User: What is the target?

Model: It is 6,7-dimethyl-8-ribityllumazine synthase from Actinomycetota, an enzyme of riboflavin biosynthesis. The site spans helices, a strand and nearby loops, mixing hydrophobic and charged side chains.

User: The binder is an antibody Fv, and each chain is numbered sequentially.

Target: MSGHTGAIPELPDVDASSVSLGIVVSTWHATICDALLEGALRAAGQLGVTEPVVVRVHGAIEIPVVAQALARKCDAVVALGVVIRGETPHFDYVCDAVTQGLTRVSLDLGTPVANGVLTTNTEQQALARAGLPNSSEDKGAQAAAAALSTALVLRDLAS

Starting binder: VH: EVQLVESGAEVKKPGSSVKVSCKASGDKFSNYTYSWVRQAPGQGLEWMGGIPPIIELTNYAQKFQGRVTITADESTSTAYMELSSLRSEDTAVYYCAREKMYPSLKSGSMFFLDVWGQGTTVTVSS VL: QSALTQPASVSGSLGQSVTISCTGSSSLDLEYNPVSWYQQHPGKAPNLMIYDSVRASGVSNRFSGSKSGNTASLTISGLQAEDEADYYCSSEDTNFRIVFGGGTKLTVL

Predicted complex (target, then binder):
């Protein structure tokens, strides 16, 4: 139906216009991260959130602390980035730090923090999941939809 | 409609400080970053720094590091720029501007200054 | 000196086209960084005209932006008297700091 190529996720049929959304995005591998951000912004807009807060960081290791700051102020948070296995021994370390950090932030603050940080062995695998024309997945859009719909679930449970 | 309204013109003596305010309306204040740009008479535009009010992670131009303080007050939807140790060459119009993120698959993402205040004239003279 | 270089002035006659250039530096390579363009009339605040290759809301299609390698260009076709203004290019460095070019005064003859 849309002219968009690549694997666009089916978005939930919810109205999240009352949900405040914060996005933290790393800028390492700019092409991939910009595609993740575009997908997240498009999905959020389709669910009624047209102007989320966006904060940039240089790399994935900096994402959890910024996500924490956003989670104190927003109803939902999306973390976007990419970590690609290289020759450095730090790949597993960075992936663990990001995953554990985001989970901790989310549970400690009771705020949905969707993990849209791609962790792949190759750049091509990350490109395939970033919602580009030839991608098989749109992880940015998926993460935004998950964060917003979870925020609405939590709101319903608190009522 | 989005508007940025700055405080009025100021006349200051060398060595003093000035604090310019920028009140935003029309959109959620916390969703954007606010920049300060100055322009001396007959000169070009010079970015001084910016602040995303939600987390207050301030970024300053190297030239102004140590003399400029940019802050934001979410409760009043107002950004502030304070410049200390004023000199005659600080005589300028000081603009606040809102940054809007635009992702670009071709060239990379960038914040663009899509809404500008009317400018505040600061004159530094003895 | 700015990391973005613009000519100090350009001129063109009514109805003609003019192009204003903006060249990056080794510290700010425009091949890899988006460029925006601002118009400023005397005594007024700047207005965003172009971000990357996209016209800002309300901007006439007489204005277009393009980029080739490390040089960005603003082209104004069908020149009108009200196009006489100062024009600034802008981009970002690797620390997310905004950089303006030195500005170009357009004179309409």
């Amino acid at each position: 139906m849309s002219g968009h190529t690549g694997a666009i996720p089916e978005l939930p049929d919810v109205d999240a216009s009352s949900v405040s959304l914060g996005i933290v995005v790393s800028t390492w591998h700019a092409t991939i991260c910009d595609a993740l951000l575009e997908g997240a912004l498009r999905a959020a807009g389709q669910l009624g959130v047209t102007e989320p807060v966006v904060v940039r960081v240089h790399g994935a290791i900096e994402i959890p602390v910024v996500a924490q700051a956003l989670a104190r102020k927003c109803d939902a948070v999306v973390a976007l980035g990419v970590v690609i296995r290289g020759e450095t021994p730090h790949f597993d370390y960075v992936c663990d730090a990001v995953t554990q950090g985001l989970t901790r932030v989310s549970l400690d603050l009771g705020t949905p923090v969707a993990n849209g940080v791609l962790t792949t062995n190759t750049e091509q695998q990350a490109l395939a999941r970033a919602g580009l024309p030839n991608s098989s997945e749109d992880k940015g859009a998926q993460a935004a939809a998950a964060a917003l719909s979870t925020a609405l679930v939590l709101r319903d449970l608190a009522s | 409609e989005v508007q940025l309204v700055e405080s009025g013109a100021e006349v200051k003596k060398p060595g003093s400080s000035v604090k310019v305010s920028c009140k935003a309306s029309g959109d959620k204040f916390s969703n954007y970053t606010y920049s300060w740009v100055r322009q001396a008479p007959g000169q070009g535009l010079e970015w001084m720094g910016g602040i995303p009010p939600i987390i207050e992670l301030t970024n300053y131009a190297q030239k102004f590091q140590g003399r400029v303080t940019i802050t934001a007050d979410e409760s009043t939807s107002t950004a502030y720029m304070e410049l200390s140790s004023l000199r005659s060459e600080d005589t300028a119009v000081y603009y606040c501007a809102r940054e809007k993120m635009y992702p670009s698959l071709k060239s990379g993402s960038m914040f663009f200054l899509d809404v500008w205040g009317q400018g505040t004239t600061v004159t530094v003279s003895s | 000196q700015s990391a973005l270089t613009q000519p100090a002035s350009v001129s063109g006659s009514l109805g003609q086209s003019v192009t204003i250039s903006c060249t990056g530096s080794s510290s700010l390579d425009l091949e890899y960084n988006p460029v925006s363009w601002y118009q400023q009339h005397p005594g007024k605040a700047p207005n965003l005209m172009i971000y990357d290759s996209v016209r800002a809301s309300g901007v006439s299609n007489r204005f277009s932006g393009s980029k080739s390698g490390n040089t960005a260009s603003l082209t104004i076709s069908g020149l009108q008297a009200e196009d006489e203004a100062d024009y600034y290019c802008s981009s970002e460095d690797t620390n997310f700091r905004i950089v303006f070019g030195g500005g170009t005064k357009l004179t309409v003859l």

What are the answers based on?

Model: Every structure and outcome here is predicted, and none comes from measurement. Each round compares one mutation with the incumbent, the best design so far.

User: Would heavy-chain Asn31→Gly strengthen the binder's grip?

Model: No, it is predicted to weaken it. In CDR-H1, Asn31 hydrogen-bonds to the backbone of target Glu51 and rests against target Val53. Glycine yields no reliable pose, perhaps because that anchoring side chain is gone.

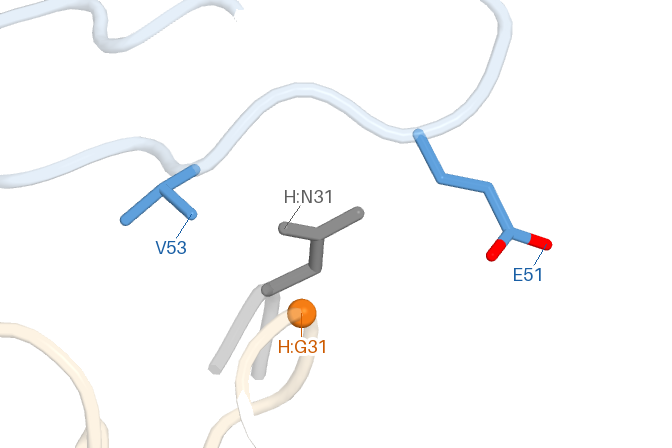
Heavy-chain Asn31→Gly, with the old residue in gray, the new one in orange, and target Glu51 and Val53 in blue. Dashes in these pictures mark polar contacts in a single prediction; the discussion ignores those that don't recur across predictions.

User: Does heavy-chain Phe111→Tyr make the binder less effective?

Model: Yes, less effective in the prediction. Phe111, in CDR-H3, lies against target Arg56. The tyrosine variant cannot be placed with confidence, so a poor fit for the added hydroxyl is only a guess.

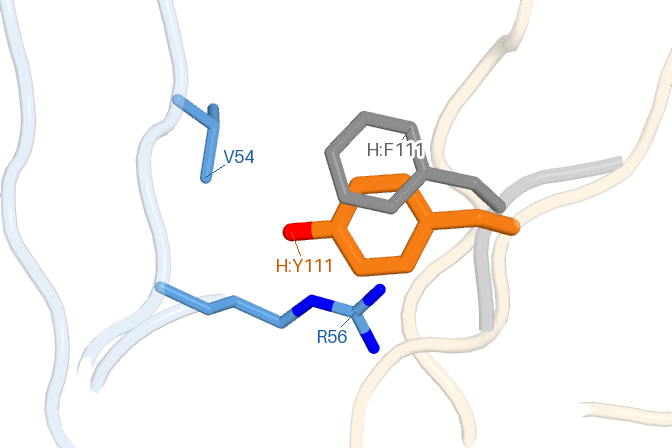
Heavy-chain Phe111→Tyr, laid onto the incumbent's pose, with target Val54 and Arg56.

User: Is heavy-chain Phe111→Leu bad news for binding?

Model: Yes, the prediction is bad news. Leucine stays hydrophobic but lacks the flat ring that probably suits target Arg56. Its pose is too uncertain to describe new contacts.

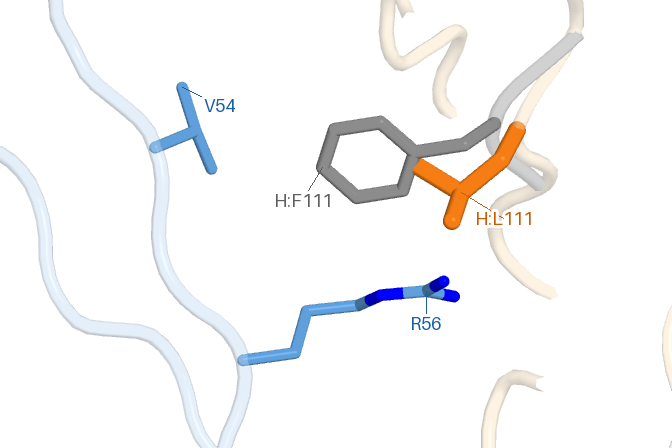
Heavy-chain Phe111→Leu beside target Val54 and Arg56.

User: Thinking about heavy-chain Pro103→Val. Worth it?

Model: Probably, yes. A large gain in binding is predicted, and this becomes the incumbent. In CDR-H3, proline touches target Glu38 and Leu41, whereas valine meets Asp34, Leu37 and Glu38 on the same helix. Its branched side chain and freer backbone may fit that surface better.

Elsewhere, heavy-chain Asp27 no longer sits near the like-charged target Glu51, which may also help. The gain comes despite heavy-chain Tyr32 losing its hydrogen bond to that glutamate and heavy-chain Ile54 leaving target Leu70.

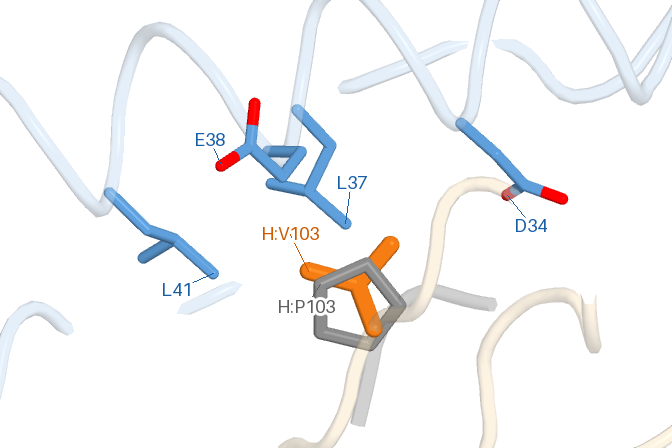
Heavy-chain Pro103→Val with target Asp34, Leu37, Glu38 and Leu41.

User: Would light-chain Glu92→Thr strengthen the grip?

Model: No, the modelled grip weakens. Glu92, in CDR-L3, forms a salt bridge with target Arg56, while the shorter, neutral threonine makes no lasting contact. Heavy-chain Phe111 also leaves that arginine. Heavy-chain Ser109 gains a hydrogen bond to it, apparently too little compensation.

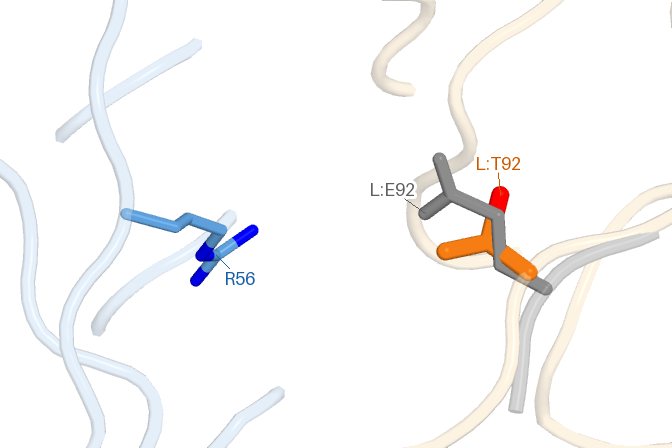
Light-chain Glu92→Thr beside target Arg56.

User: Does light-chain Phe96→Leu make the binder less effective?

Model: No, it is predicted to be about equally effective, so the incumbent keeps Phe96. This CDR-L3 ring covers target Thr27, Arg56, Val57 and His58. Leucine retains Thr27 and Arg56, which may be enough, and heavy-chain Ile54 regains target Leu70.

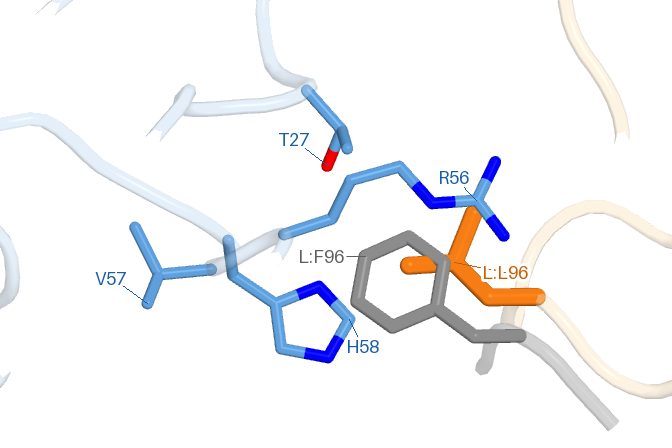
Light-chain Phe96→Leu with target Thr27, Arg56, Val57 and His58.

User: Is heavy-chain Met101→Leu bad news for binding?

Model: No, it is predicted to be good news, and Leu101 joins Val103 in the incumbent's CDR-H3. Methionine touches target Leu37, Val54 and Arg56, while leucine keeps just the hydrophobic Leu37 and Val54. The contacts alone do not explain the gain, though a less flexible side chain may cost less to hold in place.

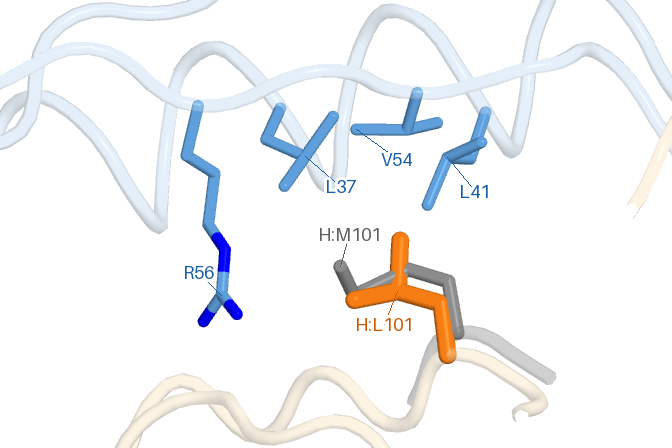
Heavy-chain Met101→Leu with target Leu37, Leu41, Val54 and Arg56.

User: Thinking about heavy-chain Ile55→Tyr. Worth it?

Model: Probably not; binding is predicted to fall sharply. Ile55, in CDR-H2, nestles against target Val55 and Ala69. Tyrosine gives no dependable pose, and its long, polar-tipped ring may be too bulky for this hydrophobic spot.

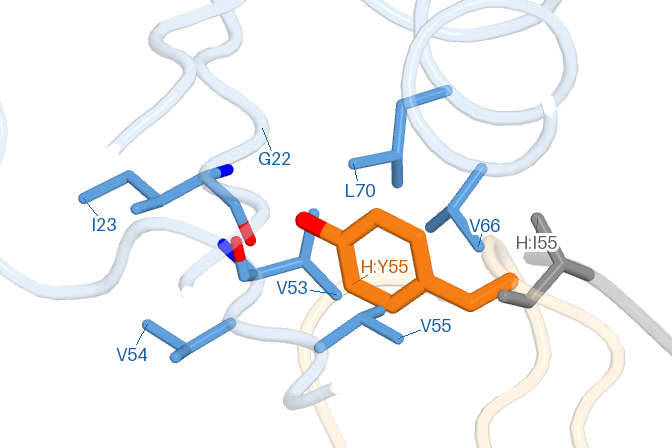
Heavy-chain Ile55→Tyr, laid onto the incumbent's pose, with target residues including Val53, Val55, Val66 and Leu70.

User: Would heavy-chain Leu101→Gly strengthen the grip?

Model: No, a weaker grip is expected. Glycine gives up leucine's contacts with target Leu37 and Val54, probably leaving hydrophobic surface poorly covered. Heavy-chain Phe111 picks up target Val54, but heavy-chain Leu105 loses target Leu132.

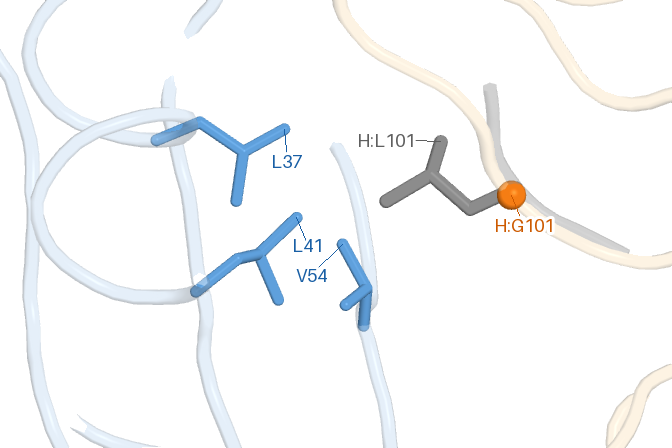
Heavy-chain Leu101→Gly with target Leu37, Leu41 and Val54.

User: Does light-chain Phe96→Gly make the binder less effective?

Model: Yes, far less effective by prediction. Glycine keeps none of the ring's contacts with target Thr27, Arg56, Val57 and His58. A hydrogen bond appears between heavy-chain Ser109 and target Arg56, but seems a poor substitute for that packing.

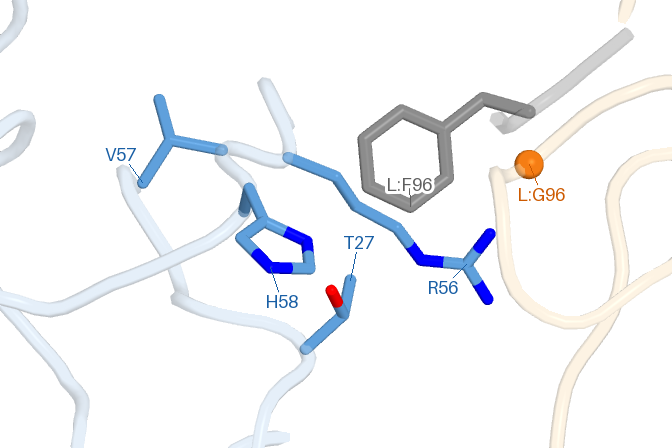
Light-chain Phe96→Gly with target Thr27, Arg56, Val57 and His58.

User: Is light-chain Phe96→Thr bad news for binding?

Model: Yes, very bad news in the prediction. Threonine has no stable hold on the patch that phenylalanine covers. Together with the leucine and glycine results, this suggests the position needs hydrophobic bulk. In the heavy chain, Val103 trades target Asp34 for Leu41, Leu105 loses target Leu132, and Ser109 gains a hydrogen bond to target Arg56.

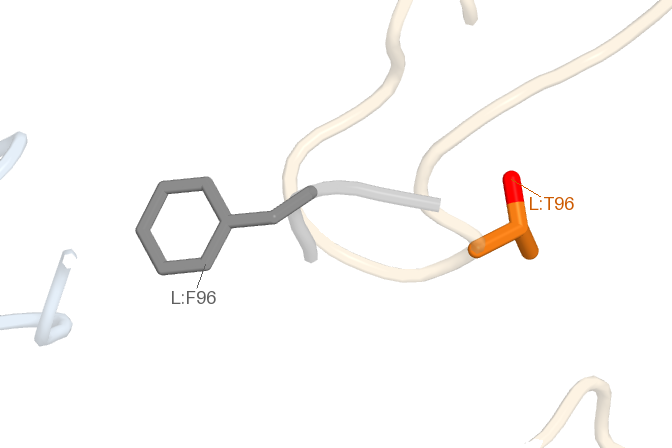
Light-chain Phe96→Thr, with the incumbent laid onto the variant's pose.

User: Thinking about heavy-chain Phe111→Pro. Worth it?

Model: Probably not; binding is predicted to drop. Proline only grazes target Arg56, where phenylalanine lies against it, and may also constrain the loop. In the heavy chain, Leu101 now reaches that arginine, but Val103 loses target Asp34 and Leu105 loses target Leu132.

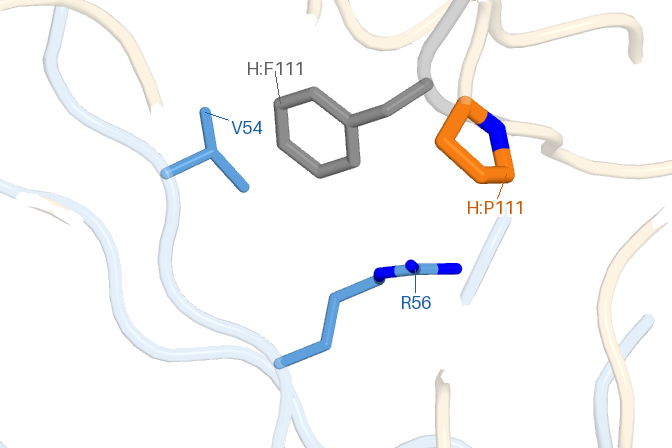
Heavy-chain Phe111→Pro beside target Val54 and Arg56.

User: Would heavy-chain Phe111→His strengthen the grip?

Model: No, the computed grip is weaker. Histidine replaces packing against target Arg56 with a hydrogen bond, and heavy-chain Ser109 also bonds to that arginine. Since tyrosine, leucine and proline fall short too, the position seems to prefer a wholly nonpolar aromatic ring.

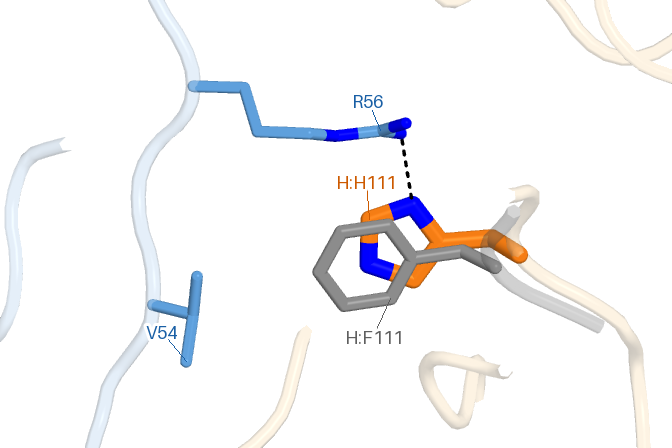
Heavy-chain Phe111→His beside target Val54 and Arg56.

User: Does heavy-chain Pro52→Leu make the binder less effective?

Model: No, it is predicted to be more effective, and it becomes the incumbent. Proline at this CDR-H2 position makes no persistent contact, while leucine reaches target Val53, which heavy-chain Asn31 now touches as well. Burying that valine plausibly outweighs the heavy chain's losses: Ile55 leaves target Val55, Val103 leaves target Asp34, and Glu74 loses its salt bridge with target Lys73.

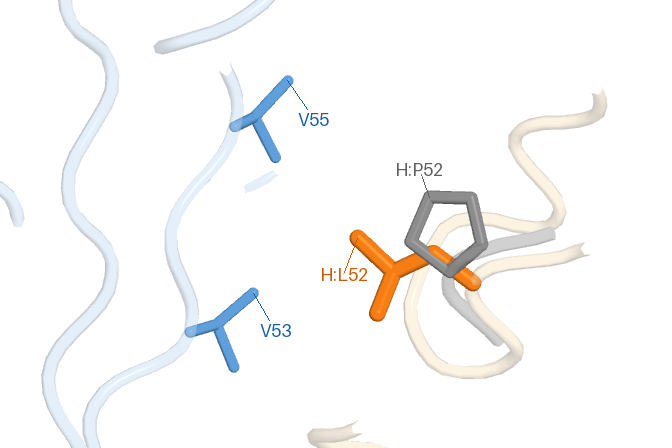
Heavy-chain Pro52→Leu with target Val53 and Val55.

User: Is light-chain Asn95→Glu bad news for binding?

Model: No, the prediction is neither good nor bad, so Asn95 stays. This CDR-L3 asparagine hydrogen-bonds to target His58, which glutamate merely brushes. Either that bond matters little, or a contact gained between heavy-chain Leu105 and target Leu132 may offset it.

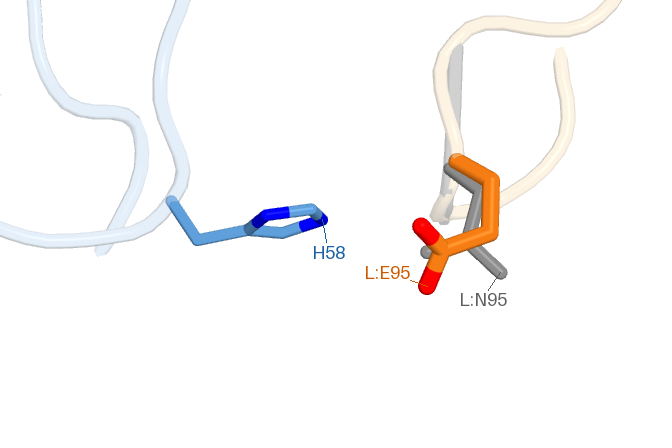
Light-chain Asn95→Glu beside target His58.

User: Which design is best overall?

Model: The one with heavy-chain Pro52→Leu + Met101→Leu + Pro103→Val and an unchanged light chain. It is predicted to bind far better than the start, and its interface is modelled with confidence.

Its sequence: VH: EVQLVESGAEVKKPGSSVKVSCKASGDKFSNYTYSWVRQAPGQGLEWMGGILPIIELTNYAQKFQGRVTITADESTSTAYMELSSLRSEDTAVYYCAREKLYVSLKSGSMFFLDVWGQGTTVTVSS VL: QSALTQPASVSGSLGQSVTISCTGSSSLDLEYNPVSWYQQHPGKAPNLMIYDSVRASGVSNRFSGSKSGNTASLTISGLQAEDEADYYCSSEDTNFRIVFGGGTKLTVL

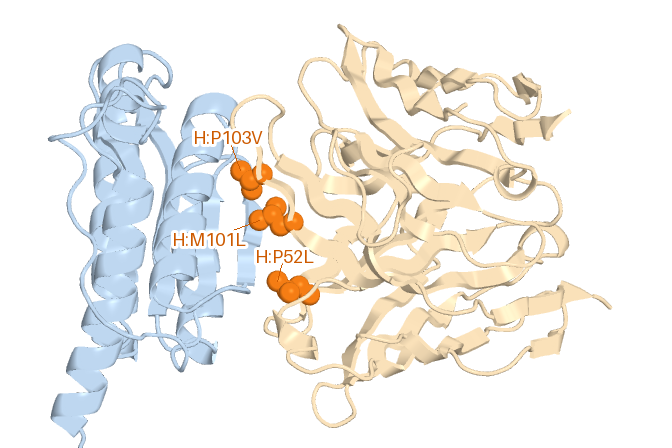
The whole complex, with the target in pale blue, the binder in pale orange, and heavy-chain Leu52, Leu101 and Val103 as orange spheres.

User: What does this target want from a binder?

Model: The predictions favor branched hydrophobic side chains along the target's strand and helices. In the heavy chain, these are Leu52 on target Val53, Ile55 on target Ala69 and Leu70, Leu101 on target Val54, and Val103 on target Leu37 and Glu38.

Around target Arg56, they favor phenylalanine at heavy-chain 111, a salt-bridging glutamate at light-chain 92, and a large hydrophobic residue, phenylalanine or leucine, at light-chain 96. They also favor keeping heavy-chain Asn31, which bonds to the backbone of target Glu51, while light-chain 95 accepts asparagine or glutamate.

They argue against glycine at heavy-chain 31 or 101, small residues at light-chain 96, tyrosine at heavy-chain 55, and trading the packing or salt bridge at target Arg56 for hydrogen bonds.